Substitutions in a minibinder against a bacterial DUF86 domain-containing protein

Target sequence: MRPKRTPRTLEQIGDAASFVLSVTEGKTLADYAADRLLRQAVERNLEIIGEAVGRLGRDAPETVSRLSEHERIMAFRNVLIHGYDLVDDELVWDTIKTKLPVLLSEVDALLKERSR

Starting binder sequence: ERKKTISELLDQIMMLRYRLQKLPPKDPSLNPTVEEIMRGYAKGRRIYRSNPEKREETLEFLRKLLEKAEEEVEKAQ

Predicted structure:
Amino acid sequence: MRPKRTPRTLEQIGDAASFVLSVTEGKTLADYAADRLLRQAVERNLEIIGEAVGRLGRDAPETVSRLSEHERIMAFRNVLIHGYDLVDDELVWDTIKTKLPVLLSEVDALLKERSR
Amino acid sequence: ERKKTISELLDQIMMLRYRLQKLPPKDPSLNPTVEEIMRGYAKGRRIYRSNPEKREETLEFLRKLLEKAEEEVEKAQ
């Protein structure tokens, strides 16, 4: 069974992840912690990613299982919706630097599979 | 065994809260425990953010909260 909406959801995840990686390129945790505008942009896009991963988990569970950290992303989004001040900047930074590049690679691979 | 940092404790509490929320059955009787864990998470995060000198107090608080979250997940399985 192949849900028709899965490629759109994967594209949403990839777009938001690419944006976050782009705006944080060349920065440090200290830069991030000191820049409210950057933090708000990142937090908004992490919320977008988490919501899209949640939709994918409902619509295409076998596809979401191929996103290696999908549960962590969902859990992180659930904290964000309780308050952006509850987000630990070090956890956000670790997510950006160690999880988002992997997530983007996994999304790109899944999208390439569907275009073949 | 290395002692956990505040960020590591927050991460593990977050993950266990998420797991507790997802365990079958997803029923409202689990909501008070899930929300209590979230309130503890929020308290620990806000104390440390506002009072970094309270690092050791925050660590002790979060270790106890982690233990509670672990116990609740065990009971729900």

Every structure and binding effect described here is computed rather than measured.

1. The R45K plus R49Y form of the binder is predicted to grip the target far less tightly than the starting sequence, which stays as the working design. On the binder's second helix, Arg45 lies against target Leu86 and Asp88 and hydrogen bonds to the Val87 backbone, while binder Arg49 only grazes target Asp85. Lysine keeps the charge but lacks arginine's broad hydrogen-bonding group, which may matter here. The variant cannot be placed reliably on the target, though, and either substitution could be responsible.

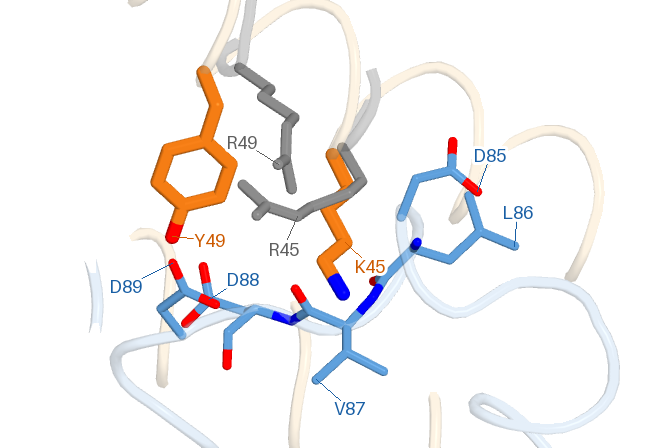
R45K and R49Y laid onto the earlier design's pose near target Asp85 through Asp89, with old side chains gray, new ones orange and target residues blue. Each close-up shows one of several predicted models, with close polar atoms joined by dashes; the description keeps to bonds found in a majority of the models.

2. The computed verdict on D11S with M14L is greatly reduced binding. On the binder's first helix, Asp11 forms a salt bridge with target Arg72 and touches Leu91, and binder Met14 rests on a hydrophobic patch of target Ala75, Phe76 and Val79. No dependable bound structure emerges for the variant. Serine gives up the charge and branched leucine may fit differently from flexible methionine, so both are plausible causes.

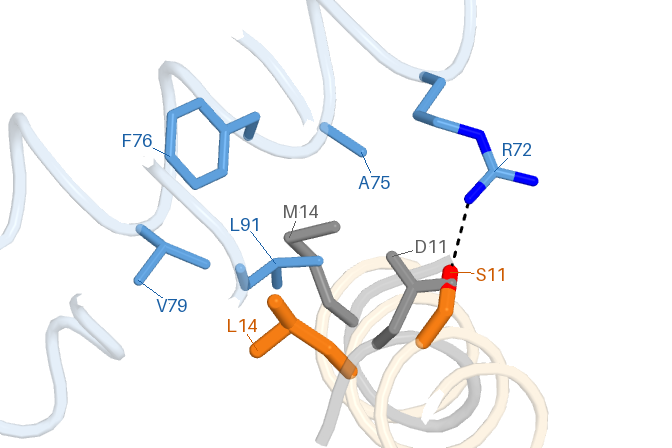
D11S and M14L with target Arg72, Ala75, Phe76, Val79 and Leu91.

3. The predicted binding outcome for D11N, compared with the working design, is a large loss. Asparagine is nearly the same size as aspartate but is neutral, so it cannot keep the salt bridge to target Arg72. The variant has no trustworthy pose to inspect, but so conservative a change suggests that the negative charge itself matters.

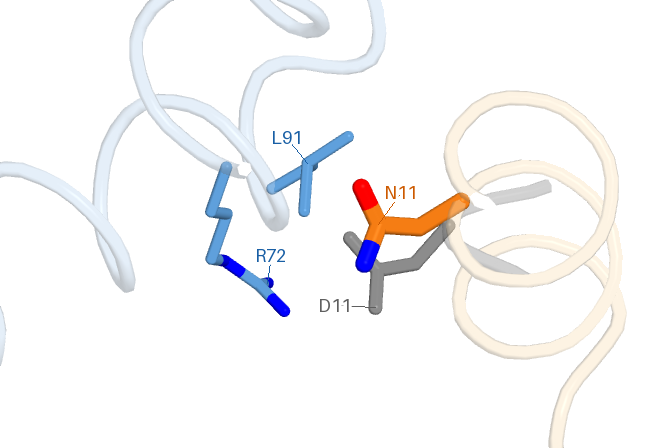
D11N beside target Arg72 and Leu91.

4. With S7Y and D11Y, the binder is expected to hold the target much less tightly. Binder Ser7 hydrogen bonds to target Asp88 and Glu90 and sits against Leu91. The variant puts bulky rings on adjacent helical turns and again removes the acid facing target Arg72, and its placement is uncertain. The missing charge could be explanation enough, so this says little about tyrosine at position 7.

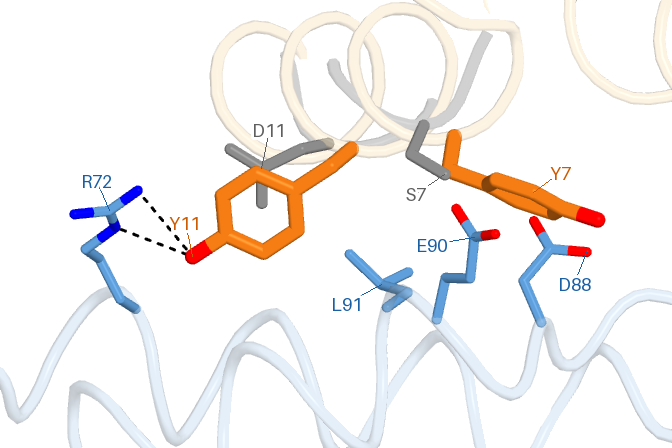
S7Y and D11Y with target Arg72, Asp88, Glu90 and Leu91.

5. For M38T, the modelled verdict is sharply reduced binding. Binder Met38 reaches from the second helix to target His82, and the shorter, beta-branched threonine probably cannot span that gap. The starting interface may depend on that contact, but without a credible complex for the variant this remains an inference.

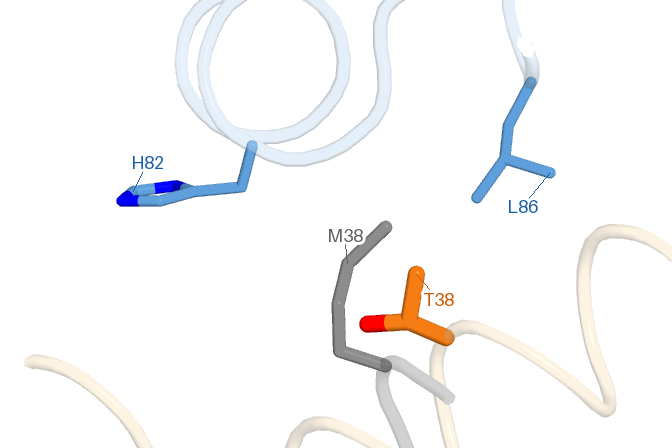
M38T near target His82 and Leu86.

6. Set against the working design, M15V comes out as a large predicted loss. Binder Met15, on the first helix, lies along target Glu71 and Arg72. Valine has less reach and may leave some of that surface uncovered in this background. The variant settles into no convincing pose, so the actual change in contacts is unknown.

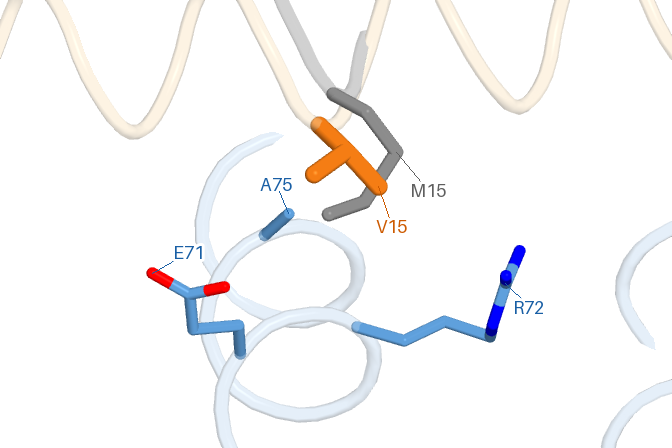
M15V with target Glu71, Arg72 and Ala75.

7. The binder carrying S7N and R45W is computed to grip far more weakly. Asparagine lengthens the side chain that hydrogen bonds to target Asp88 and Glu90, while tryptophan replaces the flexible, positive arginine at the target's Val87 backbone with a rigid, neutral ring system. No reliable placement is found, and the two effects cannot be separated. The starting sequence is still the working design.

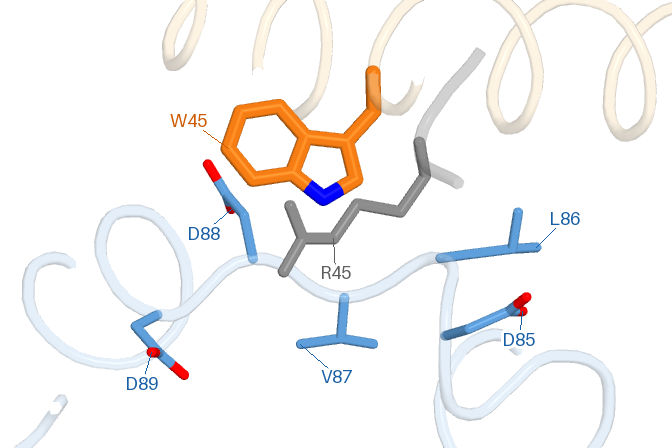
R45W beside target Asp85 through Asp89.

8. The predicted verdict on I6Y is improved binding. Binder Ile6 makes no consistent contact, whereas tyrosine reaches target Asp88 and Glu90, lying against both and hydrogen bonding to Asp88. A ring tipped with a hydrogen-bond donor seems well suited to this acidic patch. Elsewhere, binder Arg49 gains a salt bridge to target Asp88, and binder Asp11 and Met38 settle against target Arg72 and Leu86, respectively. In exchange, binder Ser7 loses its hydrogen bonds to the patch and Asp11 leaves target Leu91. I6Y joins the working design.

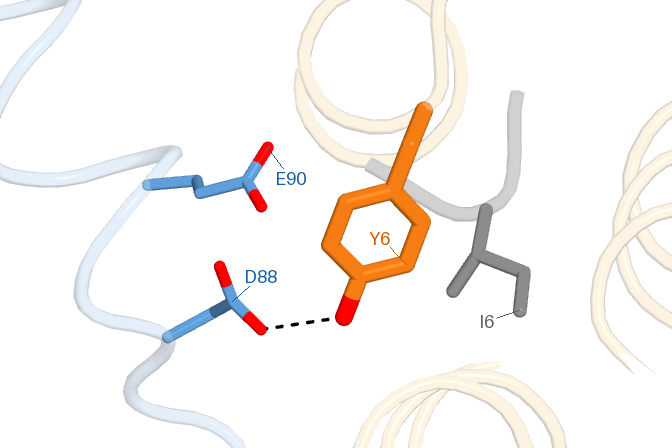
I6Y with target Asp88 and Glu90.

9. The computed binding outcome for M38T with R49K, relative to the working design, is a gain, and both are carried forward. Binder Lys49 keeps the arginine's salt bridges to target Asp88 and Glu90, with less packing against Glu90, and binder Tyr18 adds contact with target Asn78. M38T was very costly in variant 5, but binder Met38 now rests on target Leu86 rather than His82, and threonine preserves that contact. The shift may explain why it is tolerated here, although neither substitution can claim the gain alone.

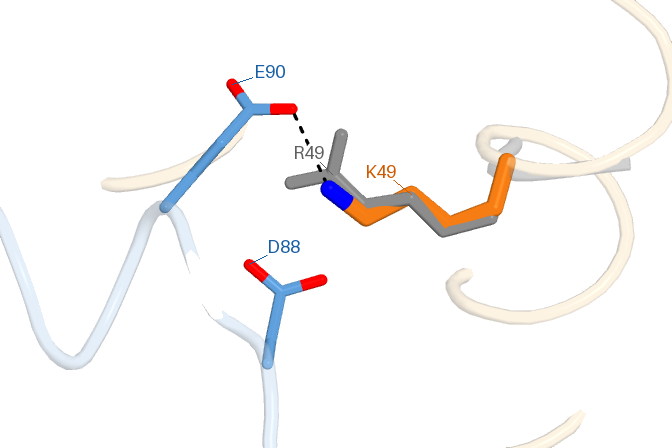
R49K with target Asp88 and Glu90.

10. The R17V plus K49H form is predicted to grip less tightly, so the working design is unchanged. Binder Arg17 hydrogen bonds to target His82, while valine makes no lasting contact. Binder His49 still hydrogen bonds to target Asp88 and touches Glu90, but the lysine's salt bridges are gone, as expected for a mostly neutral side chain. Either loss could contribute.

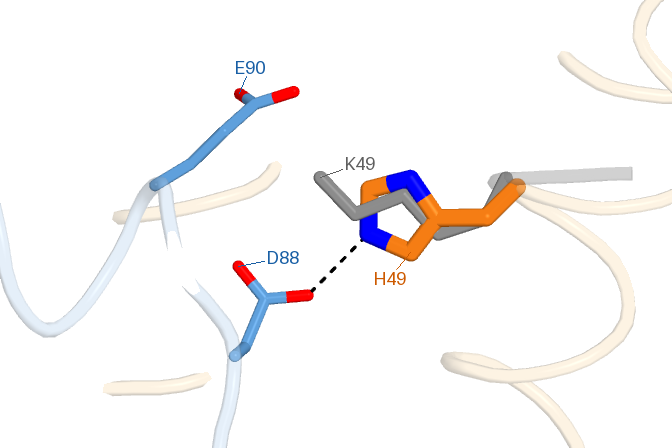
K49H with target Asp88 and Glu90.

11. The modelled verdict on S7K with Y41I is much weaker binding. Binder Ser7 now only brushes target Glu90, Leu91 and Asp94, while binder Tyr41 leans on target Leu86 and hydrogen bonds to its backbone. Isoleucine's side chain cannot make that bond. Lysine looks electrostatically reasonable near the target's acids, but the variant yields no dependable complex, so neither change can be cleared.

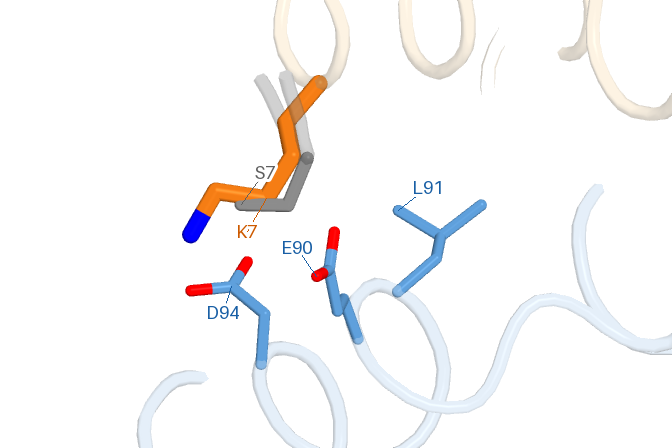
S7K near target Glu90, Leu91 and Asp94.

12. For S7V with M15V, the predicted result against the working design is a gain, and both are kept. Binder Val7 fits against target Glu90, Leu91 and Asp94, which serine hardly reached. Binder Val15 retains target Arg72 but lets go of Glu71, which binder Arg19 picks up, and binder Arg45 loses its hydrogen bond to the target's Val87 backbone. Since M15V alone was a large loss in variant 6, the packing at position 7 may offset it, or the intervening substitutions may have made it easier to accommodate.

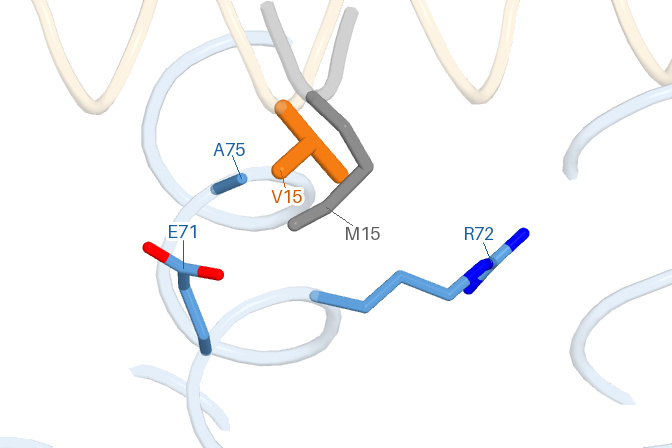
M15V beside target Glu71, Arg72 and Ala75.

13. With Y18F and P24A, the binder is expected to grip more tightly, and both enter the working design. Binder Phe18 covers the same target residues as tyrosine did (Glu71, Met74, Ala75 and Asn78), so the hydroxyl appears dispensable. Neither proline nor alanine at binder position 24 makes steady contact, though alanine generally suits a helix better. Binder Arg17 gains a hydrogen bond to target Asn78, but the contacts do not show which substitution helps.

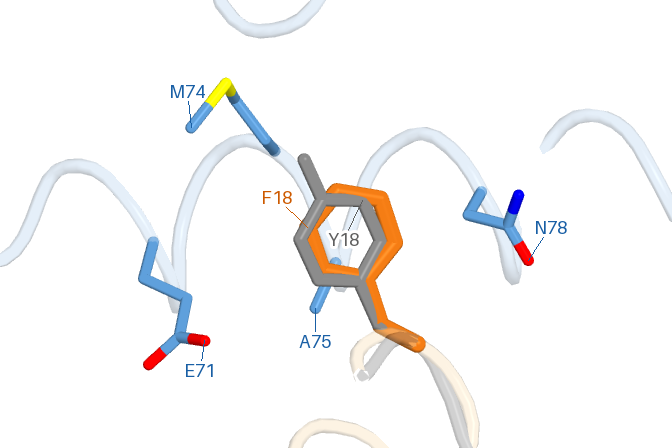
Y18F with target Glu71, Met74, Ala75 and Asn78.

14. The computed verdict on Q21K with T38L is reduced binding, and neither is kept. Binder Gln21 hydrogen bonds to target Asn78, whereas lysine only skims Asn78 and His82. Binder Leu38 reaches target His82 as well as Leu86, but its neighbors rearrange. Binder Arg17 loses its bond to target His82, and binder Tyr41 gives up its packing and backbone bond at target Leu86 for contact with Val79. These losses apparently outweigh the gains, which also include binder Arg45 touching target Leu86 and forming a salt bridge with Asp88.

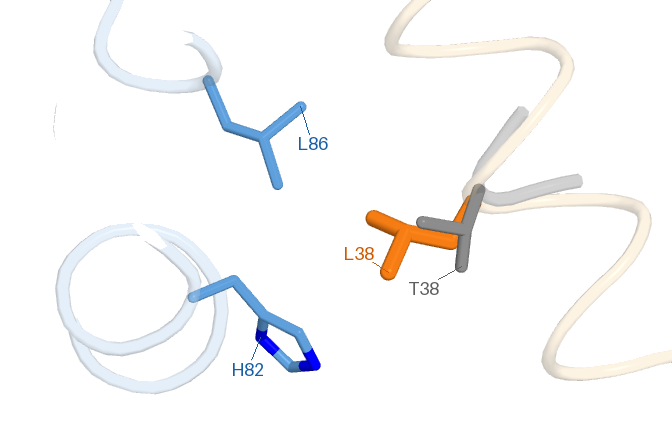
T38L with target His82 and Leu86.

15. The predicted binding outcome for D11E, compared with the working design, is a wash, so binder Asp11 stays. Glutamate keeps the salt bridge to target Arg72, adds one to Lys99 and touches Leu91. It also comes close to the like charge of target Asp94, and binder Met14 loses contact with target Arg72, so the effects may cancel. Taken with D11N, this suggests that charge matters more than length here.

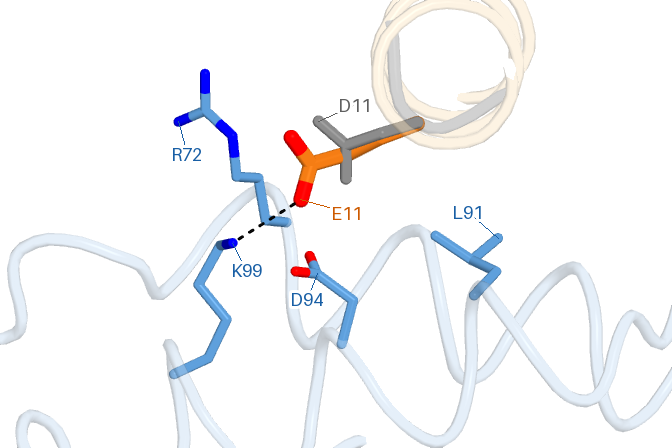
D11E among target Arg72, Leu91, Asp94 and Lys99.

16. The F18L plus R45F form is modelled as gripping far less tightly. Binder Leu18 keeps target Met74, Ala75 and Asn78 but misses Glu71. Binder Phe45 spreads over target Asp85 through Asp88, yet cannot make the hydrogen bonds that arginine now donates to the target backbone at Asp85 and Val87. Binder Arg46 gains a salt bridge to target Asp85, but binder Val7, Met14 and Arg17 lose their respective interactions with target Leu91, Arg72 and His82. Nonpolar contact seems a poor replacement for the backbone bonds, though the lost ring at position 18 may share the blame.

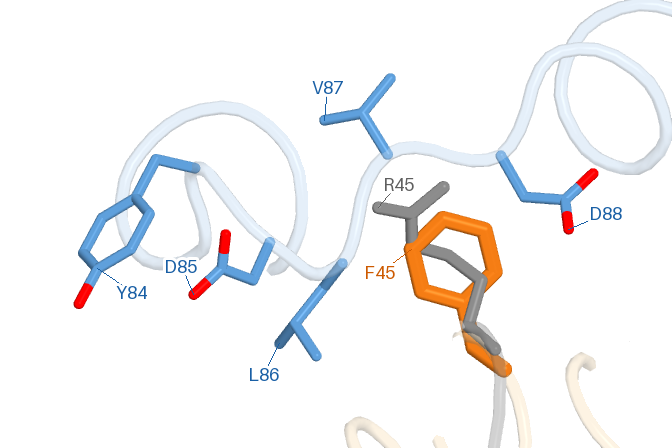
R45F beside target Tyr84 through Asp88.

The best design overall is variant 13, which carries I6Y, S7V, M15V, Y18F, P24A, M38T and R49K. It is predicted to bind far better than the starting design, with a confidently modelled interface.

Final binder sequence: ERKKTYVELLDQIMVLRFRLQKLAPKDPSLNPTVEEITRGYAKGRRIYKSNPEKREETLEFLRKLLEKAEEEVEKAQ

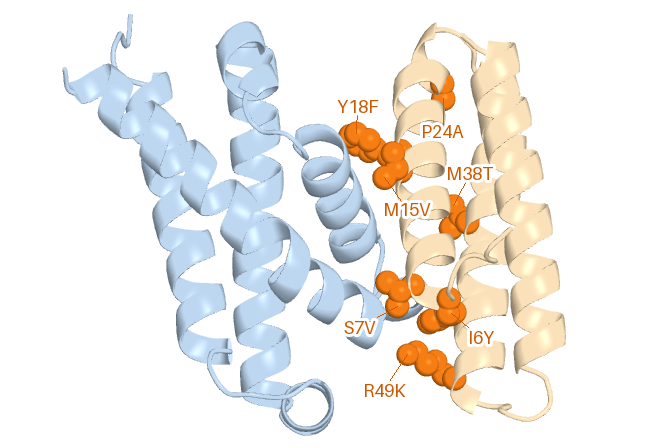
The whole final complex, with the target pale blue, the binder pale orange and side chains that differ from the start as orange spheres.

The predictions favor a binder that pairs a hydrophobic center with complementary charges around it. On the binder's first helix, that means Met14 over target Ala75, Phe76 and Val79, an aromatic ring at position 18 beside target Met74, and an acid at position 11 facing target Arg72. The target's acidic patch at Asp88 and Glu90 suits a tyrosine at binder position 6 and a positive side chain at 49, with a compact valine at 7 against target Leu91.

The favored design also keeps its hydrogen-bond donors: binder Tyr41 and Arg45 for the target backbone from Asp85 to Val87, and binder Arg17 and Gln21 for the region around target Asn78 and His82. Shorter side chains at binder positions 15 and 38 depend on context, faring badly alone in the starting sequence but acceptably alongside other changes. The clearest thing to avoid is neutralizing position 11. Replacing Arg45, stripping the other donors or removing the charge at 49 is also disfavored, although that evidence comes only from paired substitutions.